Substitutions in a minibinder against a Rothia ASCH domain-containing protein

The target is an ASCH domain-containing protein from Rothia.

Target sequence: MPLAEYGTPGPLRDALVAAILSGKKTATTSLVADYEKYGDTLPAVGERETVIDSQNQPVCITETVEVSICPAREVTDAFAQAEGEGYTNYEEWWQAHRNFWEGQEPATAEATLTEDVLVVCQRFKVVRRLLQK

Starting binder sequence: SEQERIIREFAPDLIRALREALRRARREGSPLAAEIEALIRETEANRQASTEKRRRARRLLHAFGVPAPFRSYLR

Backbone model:
Amino acid sequence: MPLAEYGTPGPLRDALVAAILSGKKTATTSLVADYEKYGDTLPAVGERETVIDSQNQPVCITETVEVSICPAREVTDAFAQAEGEGYTNYEEWWQAHRNFWEGQEPATAEATLTEDVLVVCQRFKVVRRLLQK
Amino acid sequence: SEQERIIREFAPDLIRALREALRRARREGSPLAAEIEALIRETEANRQASTEKRRRARRLLHAFGVPAPFRSYLR
């Protein structure tokens, strides 16, 4: 069962993990290009991951319930809300994600992402919460 | 504890992935082979996962196209 780390350790990871544990966050989005670039396998429906916090402690186990690949422009308001970060609609989701993704690799900044960019849309549920002791 | 067990079981999965990357690095004559060997030894000596160990592992596994036993979601 692979470990799953969300965001960078500190305030971002703490917020994402809290959103997962509360049930507010049930979705995440990745660039297809990142999977191709690193040779990672796509998550499969039924696959479980162990979520870690900023102190590298396992906090919950999630199960993937849906995986799709689509252009970013096809992300729905409902999916944007399921990301659990306060987006109410696609436009808020797109602005935040585009800016975040374009800022990840400044040294490779040859491309401005467009709404045609292929993304992996993943939905999941918490199947087990872990004790911290 | 269950948390301690999960942490312990991660190290074998990471070592297996690093050994595959090491095979590829040696086949290619890469100077990264020594760094992969060092990380394998460090992981055998201390099985506790850390952010720094995962970052080093991801870089080395990526260099040789080996899937990591962990996923990093940006958000």
């Amino acid at each position: 069962m692979p470990l799953a780390e969300y965001g960078t350790p500190g305030p971002l990871r703490d917020a994402l993990v809290a959103a997962i544990l509360s049930g507010k966050k049930t979705a995440t989005t990745s660039l297809v290009a990142d999977y191709e670039k690193y040779g990672d396998t796509l998550p499969a429906v039924g696959e479980r991951e162990t979520v870690i916090d900023s102190q590298n402690q396992p906090v919950c186990i999630t199960e993937t319930v849906e995986v799709s690949i689509c252009p970013a422009r096809e992300v729905t308001d409902a999916f944007a809300q399921a990301e659990g970060e306060g987006y109410t609609n696609y436009e808020e989701w797109w602005q935040a994600h585009r800016n975040f993704w374009e800022g990840q690799e400044p040294a490779t900044a040859e491309a401005t992402l467009t709404e045609d960019v292929l993304v992996v849309c993943q939905r999941f549920k918490v199947v087990r919460r872990l004790l911290q002791k | 504890s269950e948390q301690e067990r999960i942490i312990r079981e991660f190290a074998p999965d990471l070592i297996r992935a690093l050994r595959e990357a090491l095979r590829r690095a040696r086949r290619e004559g890469s100077p990264l082979a020594a760094e992969i060997e060092a990380l394998i030894r460090e992981t055998e000596a201390n099985r506790q996962a850390s952010t720094e160990k995962r970052r080093r592992a991801r870089r080395l596994l990526h260099a040789f196209g080996v899937p990591a036993p962990f996923r990093s979601y940006l958000r």

All structures and binding effects described here are computed predictions, not measurements.

The first mutant combines p.Ile7Asn and p.His62Ile. The binder's Ile7 rests on target Pro58, while His62 lies against target Lys37 and Tyr38 and hydrogen-bonds to the Lys37 backbone. The mutant scores level with the starting sequence, which remains the working design. Asn7 only grazes Pro58, and Ile62 keeps just the Tyr38 contact. The binder's Tyr73 also shifts toward target Asp34, Tyr35 and Tyr38. The lost contacts seem dispensable, or offset by the new ones.

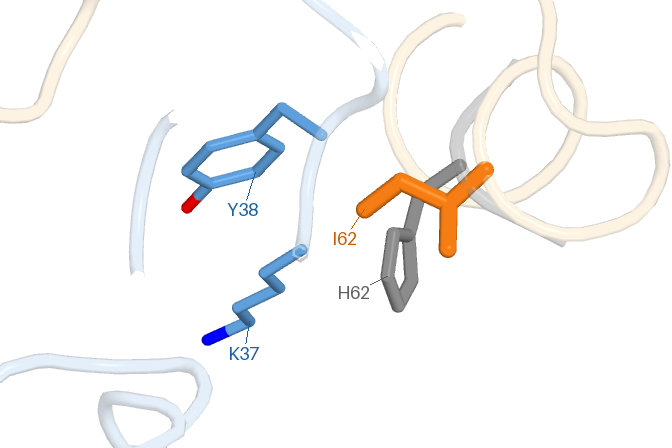
p.His62Ile beside target Lys37 and Tyr38, with the old side chain gray, the new one orange and target residues blue. Dashes in these pictures mark polar contacts in a single prediction; the discussion ignores those that don't recur across predictions.

The substitution p.Arg71His falls in the binder's strand. Arg71 pairs its backbone with target Leu3 and Glu5, contacts Thr41 and Pro43, and forms salt bridges with Glu47 and Glu49. The prediction is essentially unchanged, and the working design stays. His71 preserves the backbone pairing and hydrogen-bonds to Glu49, suggesting that a shorter polar side chain can do without the salt bridges.

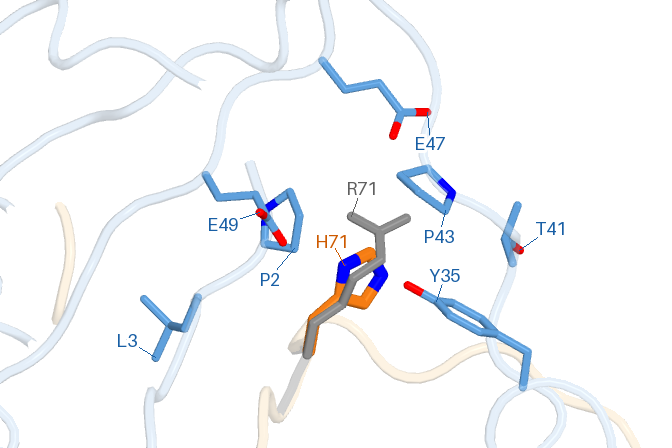
p.Arg71His with target Leu3, Thr41, Pro43, Glu47 and Glu49.

Next come p.Ser72Arg and p.Arg75His. The strand residue Ser72 hydrogen-bonds to target Glu5, and the terminal Arg75 meets target Phe100, Glu85 and the Lys25 backbone. This mutant underperforms in silico and is dropped. Arg72 leaves Glu5 for target Tyr38, while His75 trades the Glu85 salt bridge for hydrogen bonds to Glu85 and His97. The binder's Tyr73 loses its backbone bond to Glu5. Weaker charge pairing or a disturbed strand could be responsible.

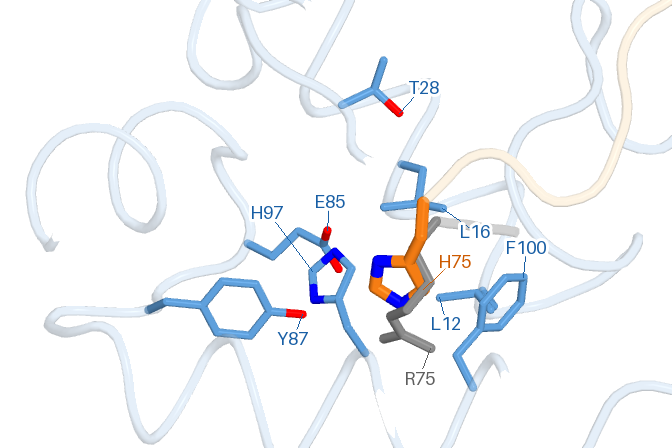
p.Arg75His with target Thr28, Glu85, His97 and Phe100.

Another mutant pairs p.Arg54Lys with p.Tyr73His. Arg54, in the binder's third helix, forms a salt bridge with target Glu5 and a hydrogen bond with Asn56. Tyr73 sits among target Ala4, Tyr6, Thr28, Glu49 and Gln122, hydrogen-bonding to the last two and pairing its backbone with Glu5 and Gly7. The mutant comes out behind in the prediction. Lys54 keeps both partners, whereas His73 abandons the tyrosine's site for target Ser30, Asp34, Tyr35, Tyr38 and Asp40. That relocation is the likelier cause, though the substitutions are not separated.

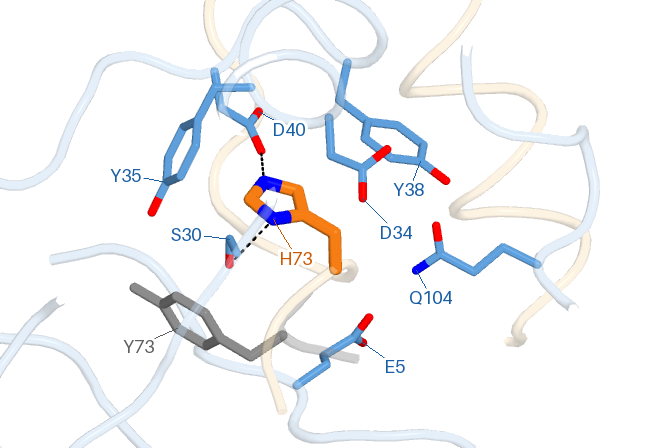
p.Tyr73His with target Glu5, Ser30, Asp34, Tyr35, Tyr38 and Asp40.

With p.Leu74Glu, a charge replaces the binder leucine that lies against target Phe100 and Gln104. The mutant scores below the working design. Glu74 moves to target Tyr6 and Gly7, close to the like-charged Glu49, and the binder's Tyr73 shifts. A similar shift carried no net cost in the first mutant, so charge repulsion and the lost hydrophobic contact are more plausible explanations.

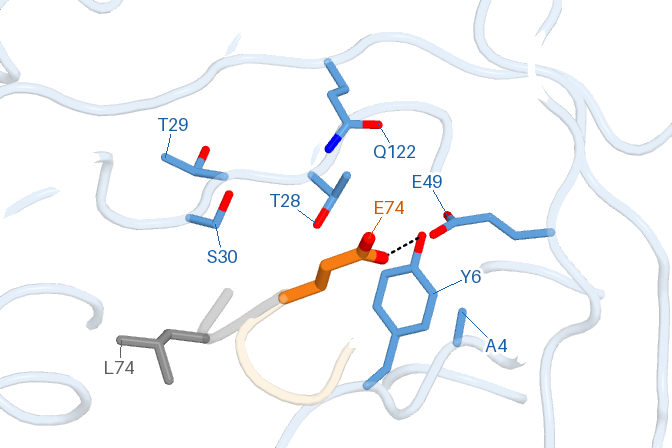
p.Leu74Glu with target Tyr6, Thr28 and Glu49, the old binder overlaid on the new pose.

Just before the binder's strand, p.Pro69Ser replaces a residue whose backbone hydrogen-bonds to target Leu3. It underperforms the working design in silico. Ser69 keeps that bond, and the only loss is the binder's His62 contact with target Lys37. The contacts explain little, but proline's rigid ring may hold the loop ready for strand pairing.

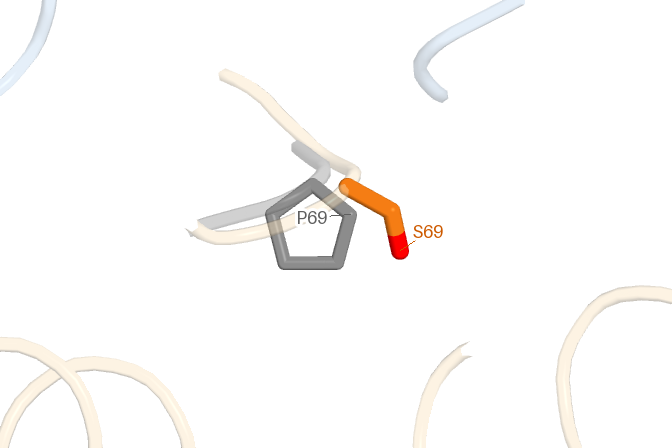
p.Pro69Ser, with no target residue near enough to be drawn.

The substitutions p.Glu2Phe and p.Ser72Ala act at opposite ends of the binder. Glu2, in the first helix, forms a salt bridge with target Arg128 and touches Leu130, while Ser72 hydrogen-bonds to target Glu5. The mutant comes out far behind in the prediction. It has no reliably modelled placement, so new contacts cannot be read. Both substitutions remove a polar interaction, and either could contribute.

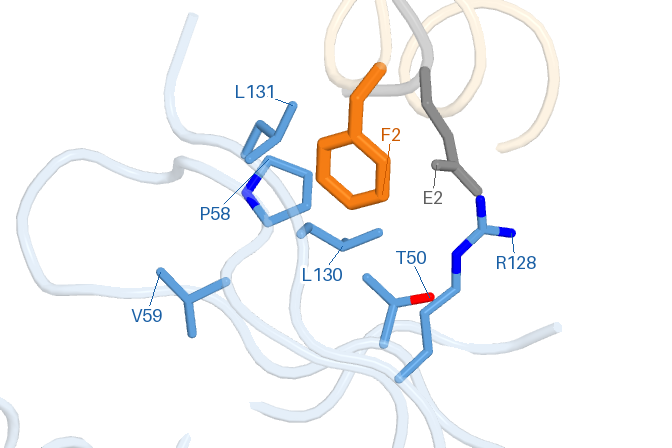
p.Glu2Phe overlaid on the earlier design's pose, with target Pro58, Arg128 and Leu130.

The following mutant carries p.Ser50Asp and p.Arg54Lys. The binder's loop residue Ser50 only brushes target Asn56, and Arg54 engages target Glu5 and Asn56. It scores about even with the working design and is not adopted. Asp50 finds no steady partner, and Lys54 keeps the Glu5 salt bridge. Lysine thus seems acceptable here, which strengthens the suspicion that p.Tyr73His caused the earlier setback.

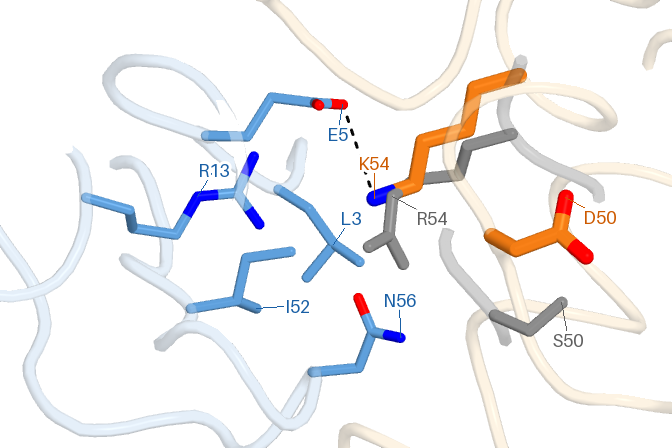
p.Arg54Lys and p.Ser50Asp with target Glu5, Arg13 and Asn56.

Then p.Glu2Asp and p.Leu74Val shorten the binder side chains that meet target Arg128 and Leu130, and Phe100 and Gln104, respectively. In silico the pair makes little difference, leaving the working design in place. Asp2 still bridges to Arg128, while Val74 still touches Phe100 and adds a backbone bond to target Gly7. Retaining charge at one site and hydrophobicity at the other appears sufficient.

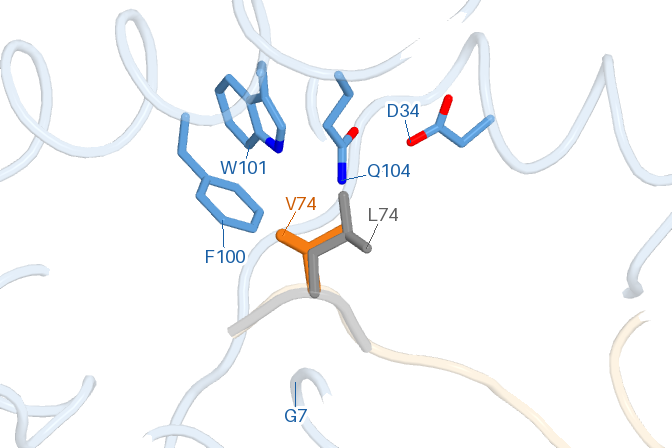
p.Leu74Val with target Gly7, Phe100 and Gln104.

In the mutant with p.Pro69Ala and p.Tyr73Pro, the replaced residues bracket the binder's strand pairing, Pro69 bonding to target Leu3 and Tyr73 to Glu5 and Gly7. It scores far below the working design, and its position on the target is uncertain. Proline lacks both the backbone NH used in strand pairing and the aromatic ring, making position 73 a natural suspect, but losing Pro69 may add to the damage.

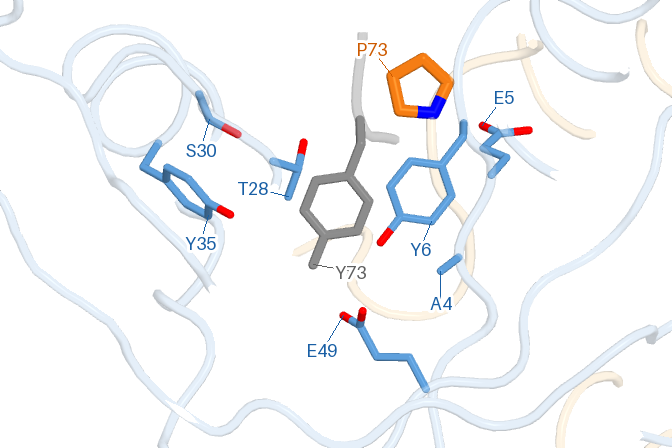
p.Tyr73Pro overlaid on the earlier design's pose, with target Ala4, Glu5, Tyr6, Thr28 and Glu49.

On its own, p.Pro69Met revisits the binder's backbone contact with target Leu3. The mutant comes out behind in the prediction. As with serine, the bond survives and the binder's His62 loses touch with target Lys37. A small polar residue and a long hydrophobic one both fall short, consistent with proline mattering for backbone shape.

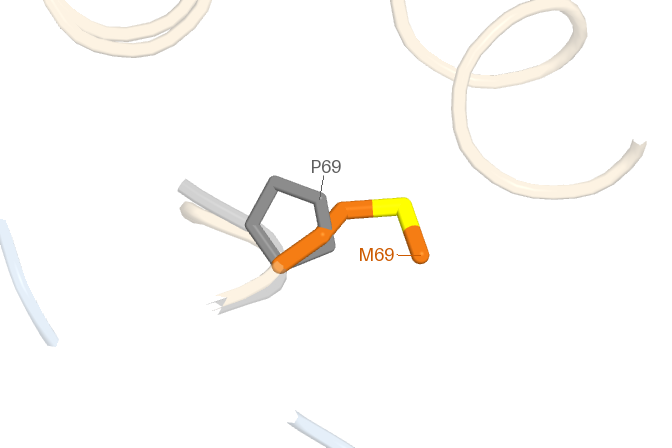
p.Pro69Met, with no target residue close enough to appear.

The next mutant combines p.Gln3Arg and p.Ser72Ile. The binder's Gln3 rests on target Pro58 and hydrogen-bonds to its backbone, and Ser72 hydrogen-bonds to target Glu5. The mutant outperforms the starting sequence in silico and becomes the working design. Arg3 keeps Pro58 and reaches target Leu130 and Gln132, and the binder's Ile6 also gains Leu130. Ile72 lies against Glu5 without the hydrogen bond. A longer reach at position 3 or isoleucine's preference for strands could explain the gain.

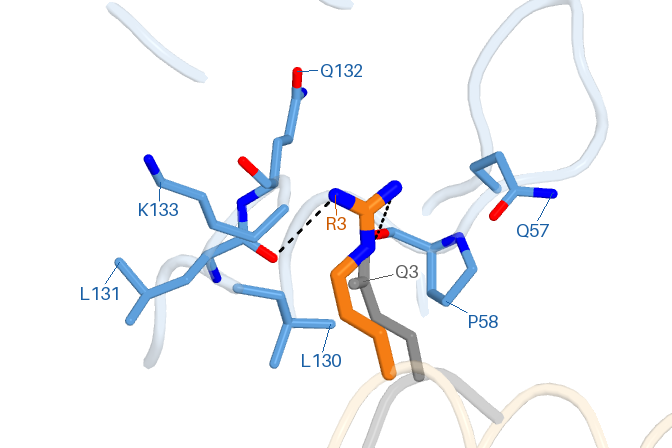
p.Gln3Arg with target Pro58, Leu130 and Gln132.

On this background, p.Pro12Arg changes a residue in the binder's first helix that has no steady target contact. The mutant scores above the working design and replaces it. Arg12 has no steady partner either. Elsewhere, the binder's Gln48 gains a bond to the target Asn56 backbone and Tyr73 meets Gln104, while Thr51 loses target Pro9 and Arg13. The benefit is probably indirect, perhaps because removing proline makes the helix more regular.

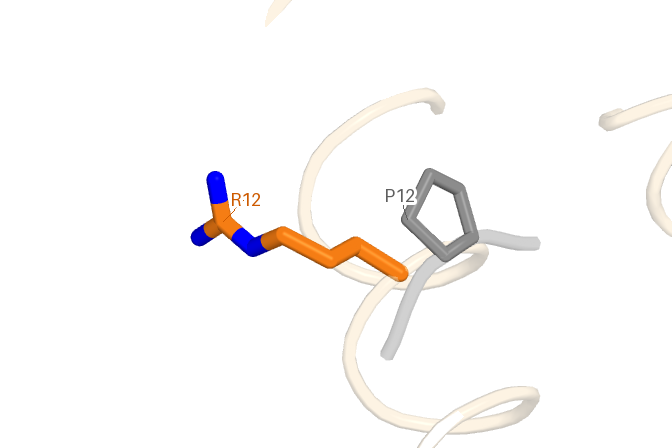
p.Pro12Arg, with no target residue within drawing range.

Next, p.Arg3Gln restores the original residue alongside p.Phe10Asp. The binder's Arg3 now hydrogen-bonds to target Gln132 and the backbones of Pro58, Leu130 and Leu131, while Phe10 rests on target Leu3. This mutant underperforms by a wide margin in silico. Gln3 still contacts Pro58 and Gln132, but of those hydrogen bonds keeps only the one to Pro58. Asp10 puts a charge against the hydrophobic Leu3. That mismatch is a likely cost, although its share cannot be separated from the reversion's.

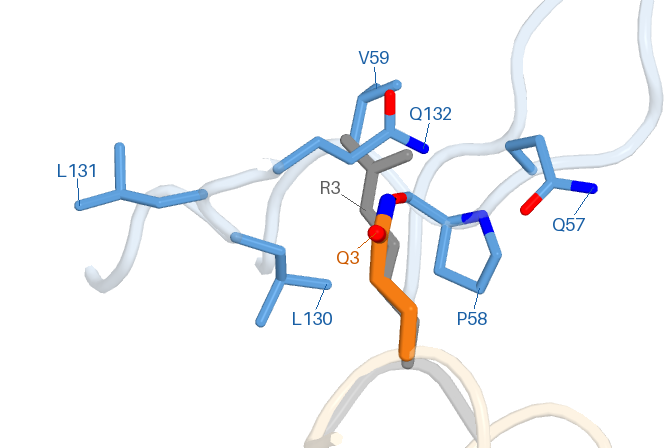
p.Arg3Gln with target Pro58, Leu130, Leu131 and Gln132.

The pair p.Arg3Lys and p.Ala49Ser alters the same arginine, with its bonds to target Pro58 and Leu130 through Gln132, and a binder loop alanine that skims target Asn56. The mutant comes out ahead in the prediction, and both substitutions enter the working design. Lys3 hydrogen-bonds to Gln132 and the Pro58 backbone and lies against Leu130. Ser49 bonds to Asn56 through its backbone, and the binder's Gln48 gains a bond to target Gln57. Lysine seems to preserve the useful reach while the loop may settle better, but neither effect is isolated.

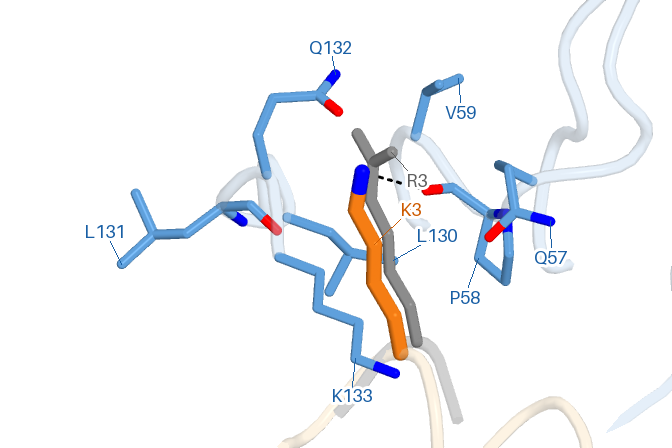
p.Arg3Lys with target Pro58, Leu130 and Gln132.

Another mutant carries p.Ile6Val and p.Arg71Met. The binder's Ile6 covers target Thr50, Pro58 and Leu130, and Arg71 contacts target Thr41, Pro43, Glu47 and Glu49 besides pairing with Leu3 and Glu5. It scores below the working design. Val6 no longer reaches Leu130. Met71 keeps the backbone pairing but turns to target Tyr35 and, unlike the histidine tried earlier, offers Glu49 no polar partner. Either loss could matter.

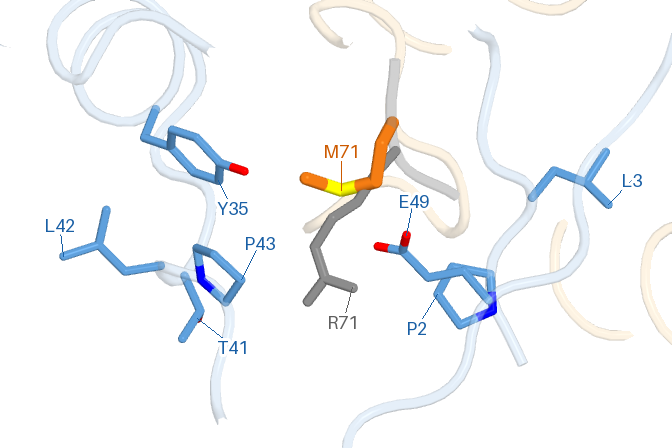
p.Arg71Met with target Leu3, Tyr35, Thr41, Pro43 and Glu49.

With p.Ile7His, an imidazole replaces the binder side chain resting on target Pro58. The mutant underperforms in silico and is set aside. His7 still touches Pro58, but the binder's Ile6 loses target Thr50, and His62 and Arg71 lose hydrogen bonds to target Tyr38 and Thr41. Asparagine was tolerated in an earlier pair, so the ring's shape may be more to blame than its polarity.

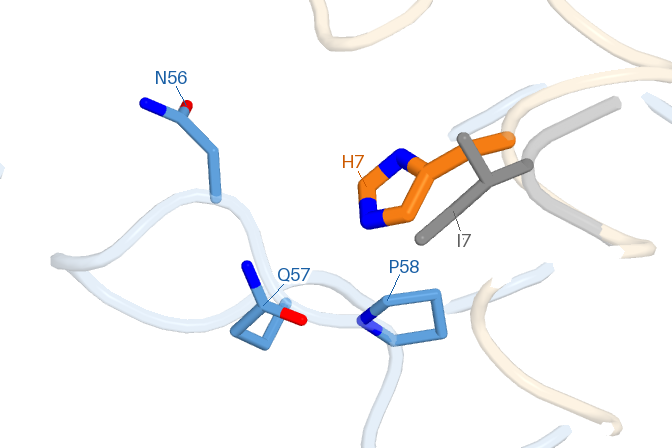
p.Ile7His with target Asn56, Gln57 and Pro58.

The best design overall carries p.Gln3Lys, p.Pro12Arg, p.Ala49Ser and p.Ser72Ile. It comes out far ahead of the start in the prediction, with a confidently modelled interface.

Final binder sequence: SEKERIIREFARDLIRALREALRRARREGSPLAAEIEALIRETEANRQSSTEKRRRARRLLHAFGVPAPFRIYLR

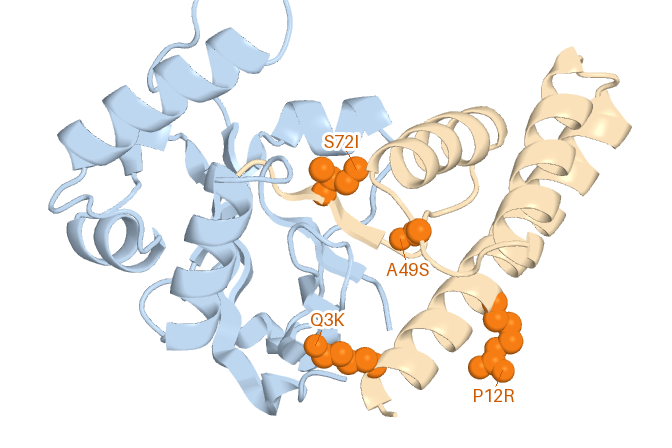
The final complex, with the target pale blue, the binder pale orange and side chains that differ from the start as orange spheres.

The predictions favor a binder whose residues 69 to 73 pair backbone to backbone with target Leu3, Glu5 and Gly7. They prefer proline at binder position 69 and tyrosine at 73, and accommodate isoleucine at 72. Position 71 suits arginine or histidine facing target Glu49, position 74 a hydrophobic residue against target Phe100, and position 75 an arginine near target Glu85. A basic residue at binder position 54 complements target Glu5, and the best design has serine at 49 beside target Asn56.

In the binder's first helix, the predictions favor an acid at position 2 for target Arg128, and a long basic side chain at 3 reaching from target Pro58 to Gln132. Isoleucines at 6 and 7 cover the target's Pro58 patch, phenylalanine at 10 covers target Leu3, and arginine is preferred to proline at 12.

The clearest things to avoid in the binder, each disfavored alone in the predictions, are serine or methionine at 69, glutamate at 74 and histidine at 7. Phenylalanine at 2, aspartate at 10, methionine at 71, and histidine or proline at 73 are also suspect, though that evidence comes only from paired substitutions.